Mutating a minibinder against a multidrug transporter

The target is a multidrug transporter from Eubacteriales, or possibly one domain of it: MNQFGYPESDWKLYKSKVADWQEGYMDKLCKEYIALLSSDKLPSDRFWELEKRIREDKRATGVVVTNSRSKMIDNILDLLHEGAVTLEDLSDFSEELQERIEFIYSGGYNNPDNCNRL

The starting design is an 87-residue minibinder: SEEELVNQIAAAVEKLKASGSEEDWEEVLALAKQFAEESKDKEVAEEILEDVRKYKNAKPYKKDQLILSLLGDAKDALEVIKQRMAQ

A model of the two together, with the target as the first chain:
């Protein structure tokens, strides 16, 4: 355990993976933008919807992240919520970290956009 | 002190964020090398140095993210130093 409550090896693994997770997430976003731009909507609607989407998506942890040991668990939870990471992607992390993440993620802390009945 | 040096690194990174200049990058690199030589917390020092080196040839959008990573590295280093000195 490091002073942040998890093995230092988990931090090293996270640092080795987070950039690739972000690239995968942004690839998904780019595909969504291509679909938007290729749609049958008016050209002006597509342009301004793209501007809105990029403005909103820039707030996602999968797009911009501050990496520190103290924020690692919160960042992973954000990435799970956003779909940039799956629980399977965490399989090489310590069992303690995986259990901690699964507990928090299942407890409903993972998604402010997860409307209760939607 | 180690803490002063990390604060200098953070300040130099803020200057680099604003300017994007090679001169400001060279200042961050020099401070990061000094910290790596002097620090008792070698892992955080190496992480800062690695991120500074990645910055030099990164594309503009990656440079913005590396600035944020460097500020996070500095925060980690301060927390690690603070914890060690409290023991």
């Amino acid at each position: 355990m490091n002073q942040f409550g998890y093995p230092e090896s988990d931090w090293k693994l996270y640092k080795s993976k987070v950039a690739d997770w972000q690239e995968g997430y942004m690839d998904k976003l780019c595909k969504e933008y291509i679909a938007l731009l290729s749609s049958d909507k008016l050209p002006s609607d597509r342009f301004w919807e793209l501007e809105k989407r990029i403005r909103e998506d820039k707030r996602a942890t999968g797009v911009v992240v501050t990496n520190s040991r103290s924020k690692m668990i919160d960042n992973i939870l954000d990435l799970l919520h956003e779909g940039a990471v799956t629980l399977e992607d965490l399989s090489d992390f310590s069992e303690e970290l995986q259990e901690r993440i699964e507990f928090i993620y299942s407890g409903g802390y993972n998604n402010p956009d997860n409307c209760n009945r939607l | 002190s180690e803490e002063e040096l990390v604060n200098q690194i953070a300040a130099a990174v803020e200057k680099l964020k604003a300017s994007g200049s090679e001169e400001d990058w060279e200042e961050v690199l020099a401070l990061a090398k000094q910290f790596a030589e002097e620090s008792k917390d070698k892992e955080v020092a190496e992480e800062i140095l690695e991120d500074v080196r990645k910055y030099k040839n990164a594309k503009p959008y990656k440079k913005d993210q590396l600035i944020l990573s460097l500020l996070g590295d500095a925060k980690d280093a301060l927390e690690v130093i603070k914890q060690r000195m409290a023991q």

All structures and binding changes here are computed rather than measured, reflecting how a structure prediction model rates each variant's interface.

What happens with methionine in place of the binder's Glu79, which rests against the target's Phe4 from helix 4? The variant is predicted to bind far more tightly and becomes the working design. Met79 lies against the same ring, and a flexible, nonpolar side chain probably suits that aromatic surface better than a carboxylate does. The gain comes even though the binder's Asp76 stops packing against target Ser68 and Arg69, and its Gln83 leaves target Gln3.

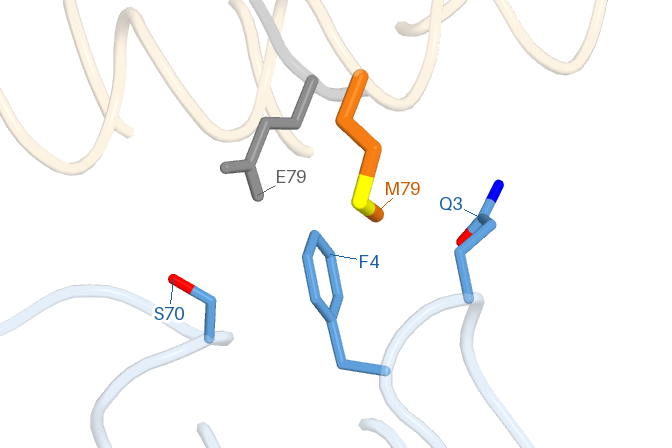
Methionine (orange) in place of binder Glu79 (gray), with target residues Gln3, Phe4 and Ser70 in blue. The close-ups each come from a single predicted structure, whose polar contacts are dashed; the text goes by what most predictions agree on, which may be fewer bonds.

What about aspartate in place of Glu43 and leucine in place of Glu47, both in the binder's helix 3? Glu43 forms a salt bridge with target Lys12 while pressing against the like-charged Glu8. Glu47 packs against and hydrogen-bonds to target Trp11, and pairs with Lys15 and Arg69. Together the mutations are expected to reduce affinity sharply, and the model cannot place the binder reliably. Losing the well-connected acid at 47 is a plausible cause, though the pair does not isolate it.

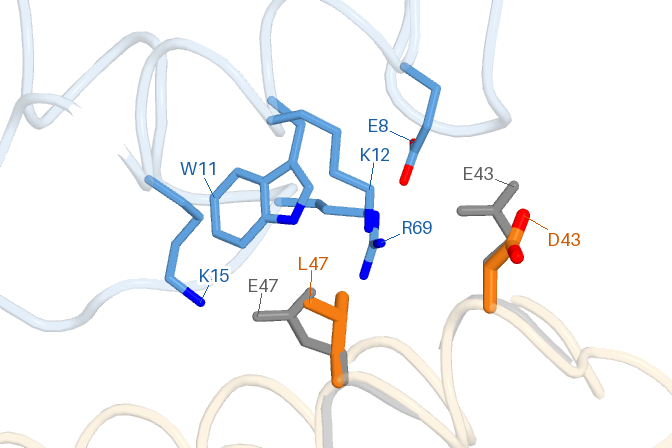
Aspartate at 43 and leucine at 47, overlaid on the earlier design's pose, with target Glu8, Trp11, Lys12, Lys15 and Arg69.

How does the binder fare with methionine in place of Asp51, a helix 3 residue that forms a salt bridge with target Lys15? It is predicted to bind more weakly. Met51 finds no lasting partner, and the binder's Glu47 now sits near the target's negative Glu8. The likely cost is a charge pair given up with nothing in return.

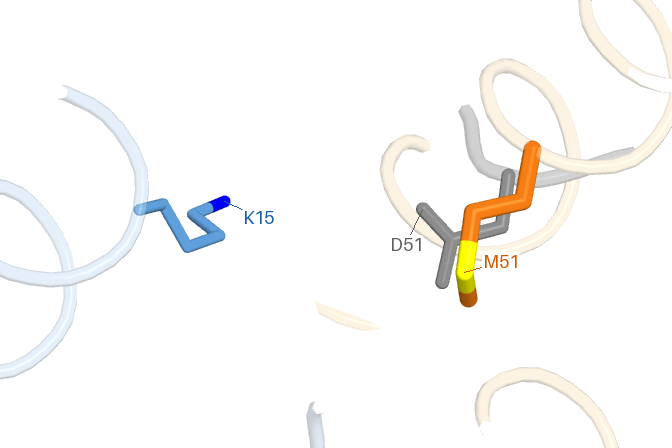
Methionine in place of binder Asp51, with target Lys15.

What does phenylalanine in place of the binder's Glu47 do alone, at the site touching target Trp11, Lys15 and Arg69? It is predicted to impair binding severely, leaving no dependable arrangement of the complex. A phenyl ring could in principle stack on tryptophan, but it cannot reproduce the hydrogen bond or salt bridges, which suggests that the carboxylate is what matters here.

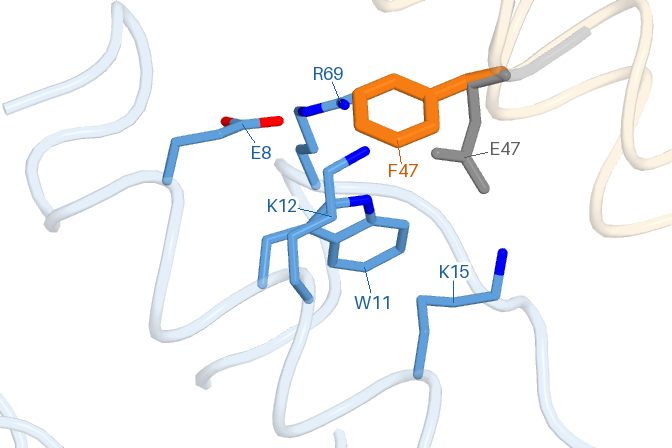
Phenylalanine in place of binder Glu47, overlaid on the earlier pose, with target Trp11, Lys15 and Arg69.

What follows from serine in place of Gln65 in the binder's helix 4? The glutamine hydrogen-bonds to target Gln22 and to the backbone of target Val65, against which it also packs. This mutation is expected to reduce affinity. Serine keeps the backbone bond but loses the packing and the link to Gln22, presumably because it is too short to span both partners.

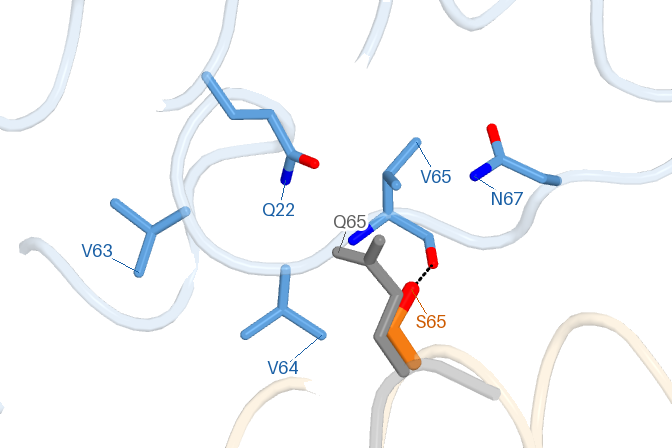
Serine in place of binder Gln65, with target Gln22, Val65 and Asn67.

And asparagine in place of the binder's Gln65, along with leucine in place of its Asp73? Gln65 links target Gln22 and Val65, while Asp73, further along helix 4, only grazes target Asn67 and Ser68. The variant is predicted to bind much more weakly, and its position on the target is uncertain. The shorter amide may lack the necessary reach, or leucine may sit poorly beside a polar loop.

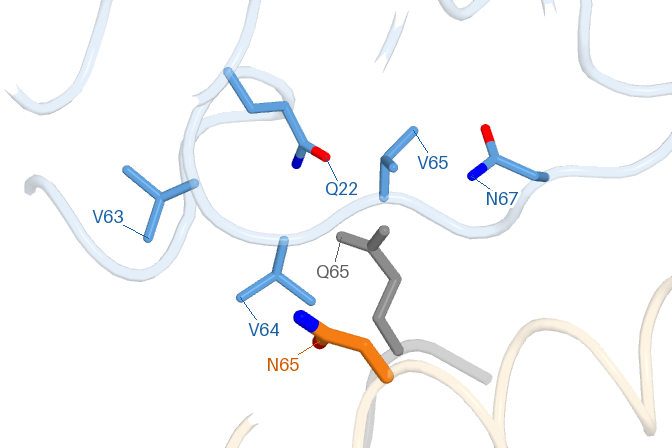
Asparagine in place of binder Gln65, with target Gln22, Val65 and Asn67.

What if the binder has lysine in place of Glu47 and valine in place of Leu68? Glu47 engages target Trp11, Lys15 and Arg69, and Leu68 in helix 4 leans on target Thr66. The pair is predicted to impair binding greatly, with no trustworthy pose to inspect. Lysine would bring a positive charge toward two positive target residues, and valine might fall short of Thr66. Either could contribute.

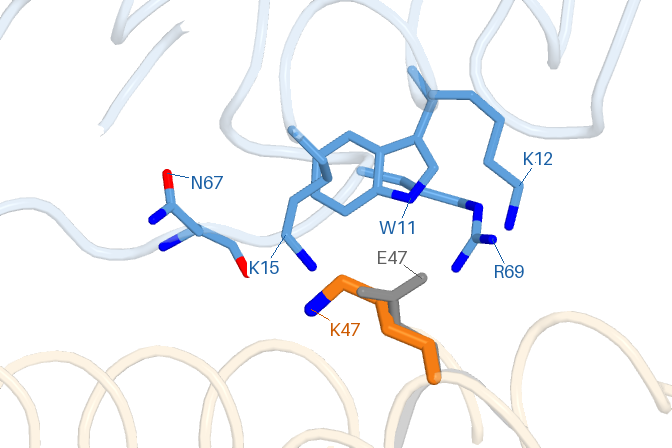
Lysine in place of binder Glu47, overlaid on the earlier pose, with target Trp11, Lys15 and Arg69.

How about lysine in place of the binder's Glu43, with tryptophan in place of its Glu47? The first glutamate touches target Glu8 and Lys12, and the second touches target Trp11, Lys15 and Arg69. A large drop in affinity is expected, and the model settles on no clear complex. The two effects cannot be separated, but the result fits the earlier variants that remove the acid at 47.

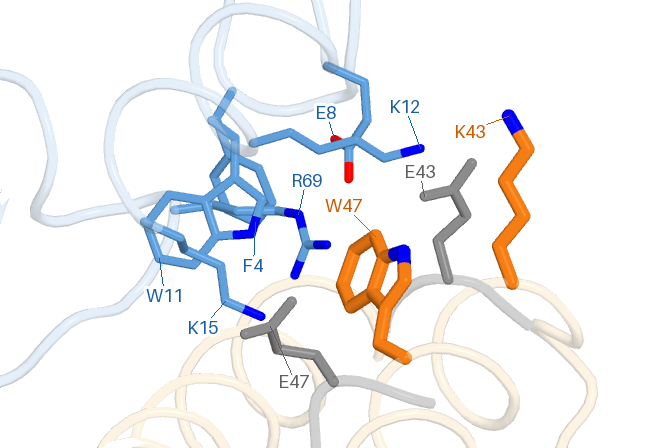
Lysine at 43 and tryptophan at 47, with target Glu8, Trp11, Lys12, Lys15 and Arg69.

What comes of arginine in place of Leu68 and methionine in place of Ser69, neighbors in the binder's helix 4? Leu68 rests on target Thr66, while Ser69 sits against target Asn67 and hydrogen-bonds to its backbone. This variant is predicted to bind far more weakly and has no reliable placement. Two long side chains may crowd the target's loop, and methionine lacks serine's hydroxyl for hydrogen bonding.

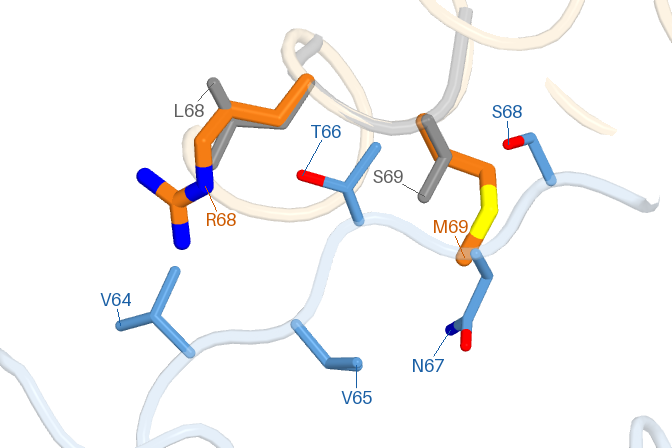
Arginine at 68 and methionine at 69, overlaid on the earlier pose, with target Val65, Thr66, Asn67 and Ser68.

What is the effect of glutamate in place of both Asp41 and Asp73 in the binder? Asp41 lies in a loop with no consistent target contact, and Asp73 brushes target Asn67 and Ser68. The pair is predicted to improve binding, and both mutations join Met79 in the working design. Glu41 still has no regular partner, Glu73 adds a faint contact with target Lys15, and the binder's Glu43 no longer packs against target Glu8. A longer acid reaching toward Lys15 might help, but these small shifts do not clearly explain the gain.

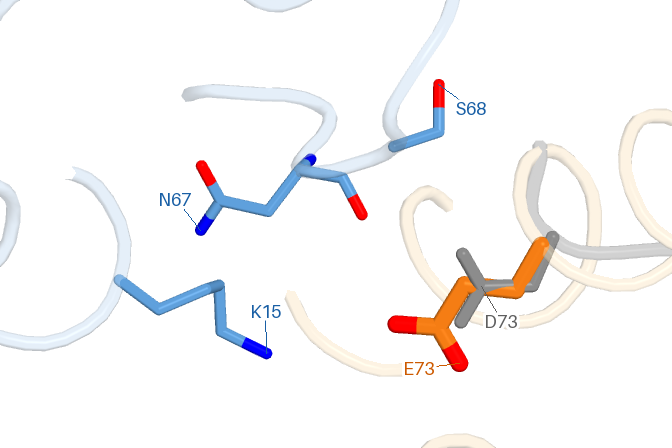
Glutamate in place of binder Asp73, with target Lys15, Asn67 and Ser68.

How does the binder respond to tryptophan in place of Glu43 and glutamate in place of Lys62? Glu43 pairs with target Lys12 near Glu8, and Lys62 in helix 4 lightly touches target Ala19 and Gln22. The combination is expected to reduce affinity. Neither new side chain holds a contact with the target, so the loss may come from the missing salt bridge, the reversed charge at 62, or both.

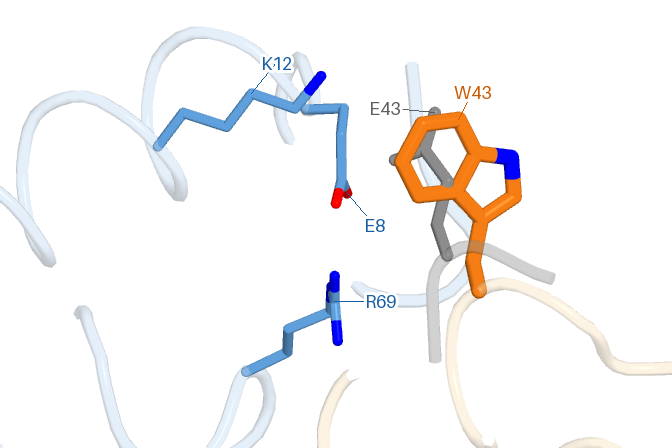
Tryptophan in place of binder Glu43, with target Glu8, Lys12 and Arg69.

What about serine in place of Asp76 in the binder's helix 4? In the working design this aspartate packs against target Phe4 and Ser70, and hydrogen-bonds to the Ser70 side chain and the backbone of Arg69 and Ser70. The mutation is predicted to impair binding heavily, and the binder's placement becomes unclear. A carboxylate can accept several hydrogen bonds from a loop at once, a job that one short hydroxyl probably cannot do.

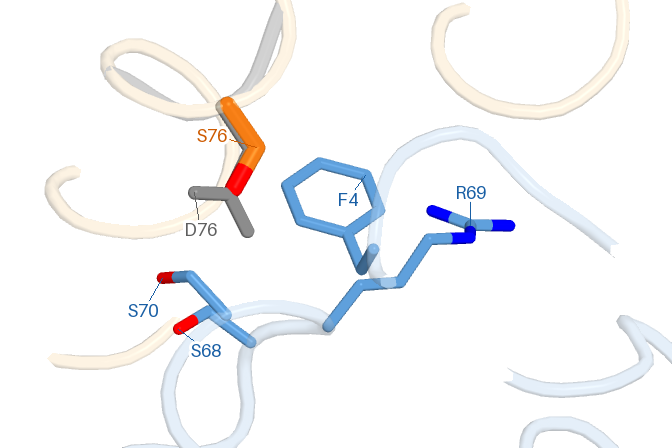
Serine in place of binder Asp76, overlaid on the earlier pose, with target Phe4, Arg69 and Ser70.

What does isoleucine in place of Val44 do, where the binder's helix 3 just reaches target Arg69? Predicted binding is essentially unchanged, so the working design keeps valine. Isoleucine makes the same glancing contact, and its extra carbon apparently finds little to pack against.

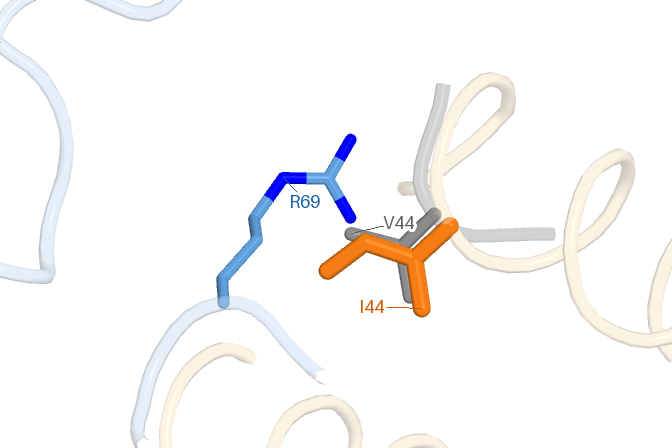
Isoleucine in place of binder Val44, with target Arg69.

What if the binder carries phenylalanine in place of Leu68 and arginine in place of Glu73? Leu68 meets target Thr66, and Glu73 skims target Lys15, Asn67 and Ser68. The variant is predicted to bind much more weakly, without a credible pose. The ring may be too bulky beside Thr66, or arginine may be repelled by Lys15, and the pair cannot tell us which.

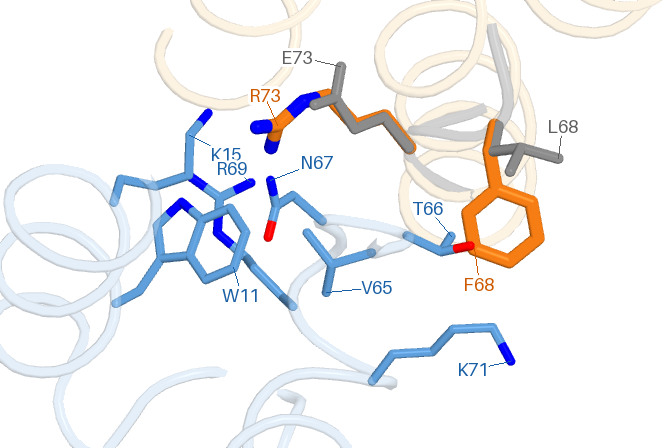
Phenylalanine at 68 and arginine at 73, overlaid on the earlier pose, with target Lys15, Thr66, Asn67 and Arg69.

How does leucine fare in place of the binder's Asp51, the salt-bridge partner of target Lys15? It is expected to reduce affinity greatly. Leu51 makes no stable contact, and other binder residues rearrange: Glu50 pairs with target Lys15, Glu47 packs against that lysine, Glu73 bonds to the backbone of target Arg69, and Glu43 loses target Lys12. As with methionine, a nonpolar side chain seems a poor substitute for this acid, and the new contacts apparently do not compensate.

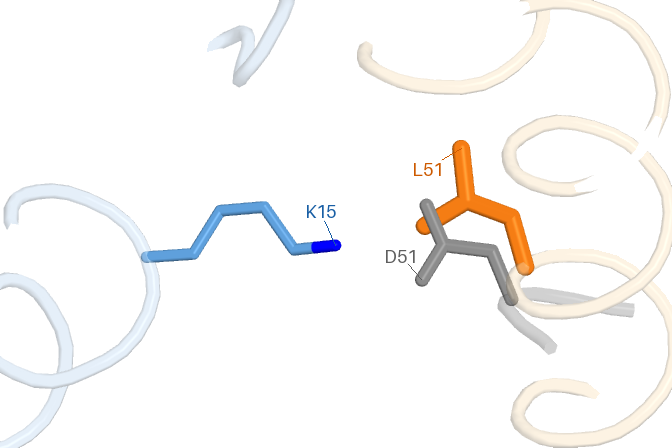
Leucine in place of binder Asp51, with target Lys15.

What happens with glutamate in place of the binder's Asp76 and leucine in place of its Met79? Asp76 touches target Phe4 and hydrogen-bonds to Arg69 and Ser70, while Met79 now lies against target Gln3 and Phe4. The pair is predicted to impair binding severely, and no well-defined complex emerges. Both mutations preserve chemical character, so shape is the likely issue. A longer acid could misalign the hydrogen bonds, or branched leucine could fit Phe4 less well.

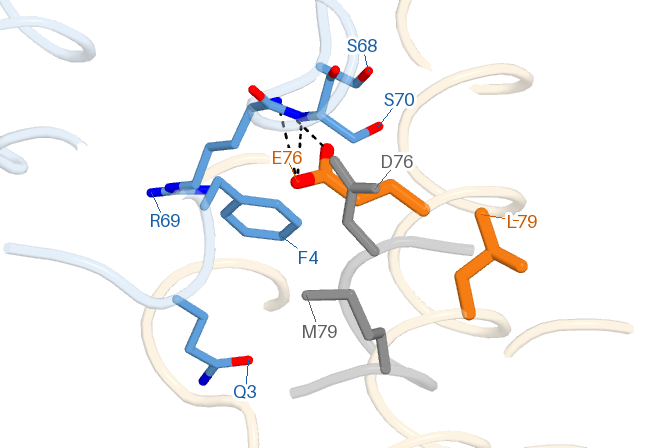
Glutamate at 76 and leucine at 79, with target Gln3, Phe4, Arg69 and Ser70.

What results from lysine in place of the binder's Glu43 and aspartate in place of its Glu47? Glu43 pairs with target Lys12 close to Glu8, and Glu47 contacts target Trp11, Lys15 and Arg69. The mutations are expected to enhance affinity, and both enter the working design. Lys43 packs against Glu8, while Asp47 keeps the contacts with Trp11 and Arg69 but gives up Lys15. The binder's Glu41 also gains a hydrogen bond to target Gln3. Relieving repulsion near Glu8 while keeping an acid at 47 may explain the gain, though neither mutation can take the credit alone. The same lysine paired with tryptophan at 47 fares badly in the predictions, which again points to the value of that acid.

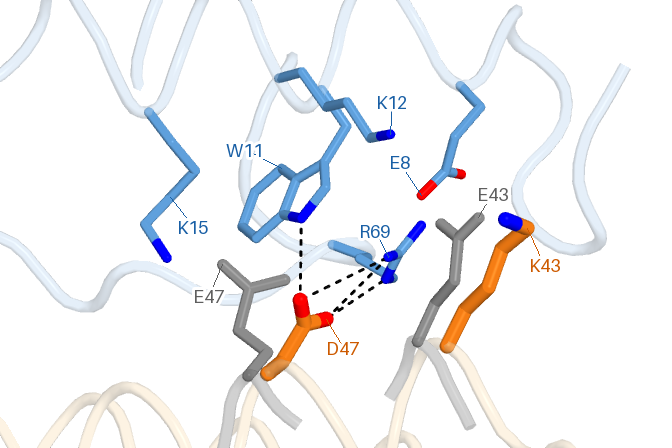
Lysine at 43 and aspartate at 47, with target Glu8, Trp11, Lys12, Lys15 and Arg69.

The best design overall carries Glu41, Lys43, Asp47, Glu73 and Met79. Its interface is modelled with confidence, and it is predicted to bind far more tightly than the starting design: SEEELVNQIAAAVEKLKASGSEEDWEEVLALAKQFAEESKEKKVAEDILEDVRKYKNAKPYKKDQLILSLLGEAKDALMVIKQRMAQ

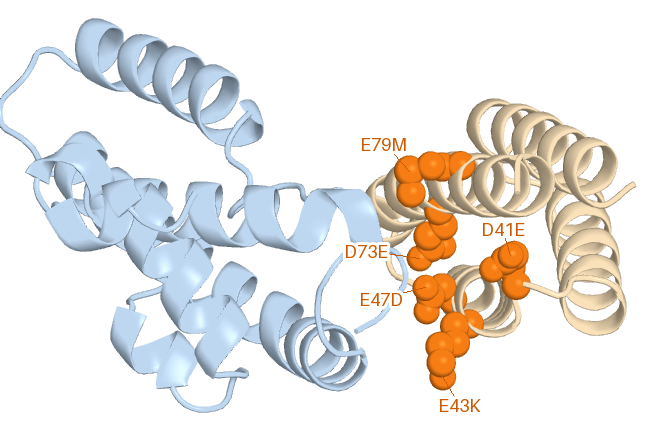
The whole final complex, with the target in pale blue, the binder in pale orange and the side chains that differ from the start as orange spheres.

For this target, the predictions favor a binder with well-placed acids. On helix 3, position 47 needs aspartate or glutamate facing target Trp11 and Arg69, and Asp51 pairs with target Lys15. On helix 4, Asp76 holds the target's loop at Arg69 and Ser70, glutamine at 65 has the reach to join target Gln22 and Val65, and methionine at 79 suits target Phe4 much better than glutamate does. The case for keeping the binder's Leu68 and Ser69, and for choosing Glu41, Lys43 and Glu73, rests only on paired mutations.

The predictions argue against nonpolar residues at binder positions 47 and 51 and against shrinking the side chains at 65 or 76. Less certainly, they also disfavor positive charge at 47 or 73 and extra bulk at 68 and 69. Across most of this interface, matching charge and hydrogen-bond reach appears to count for more than adding hydrophobic surface, with the patch at the target's Phe4 as the exception.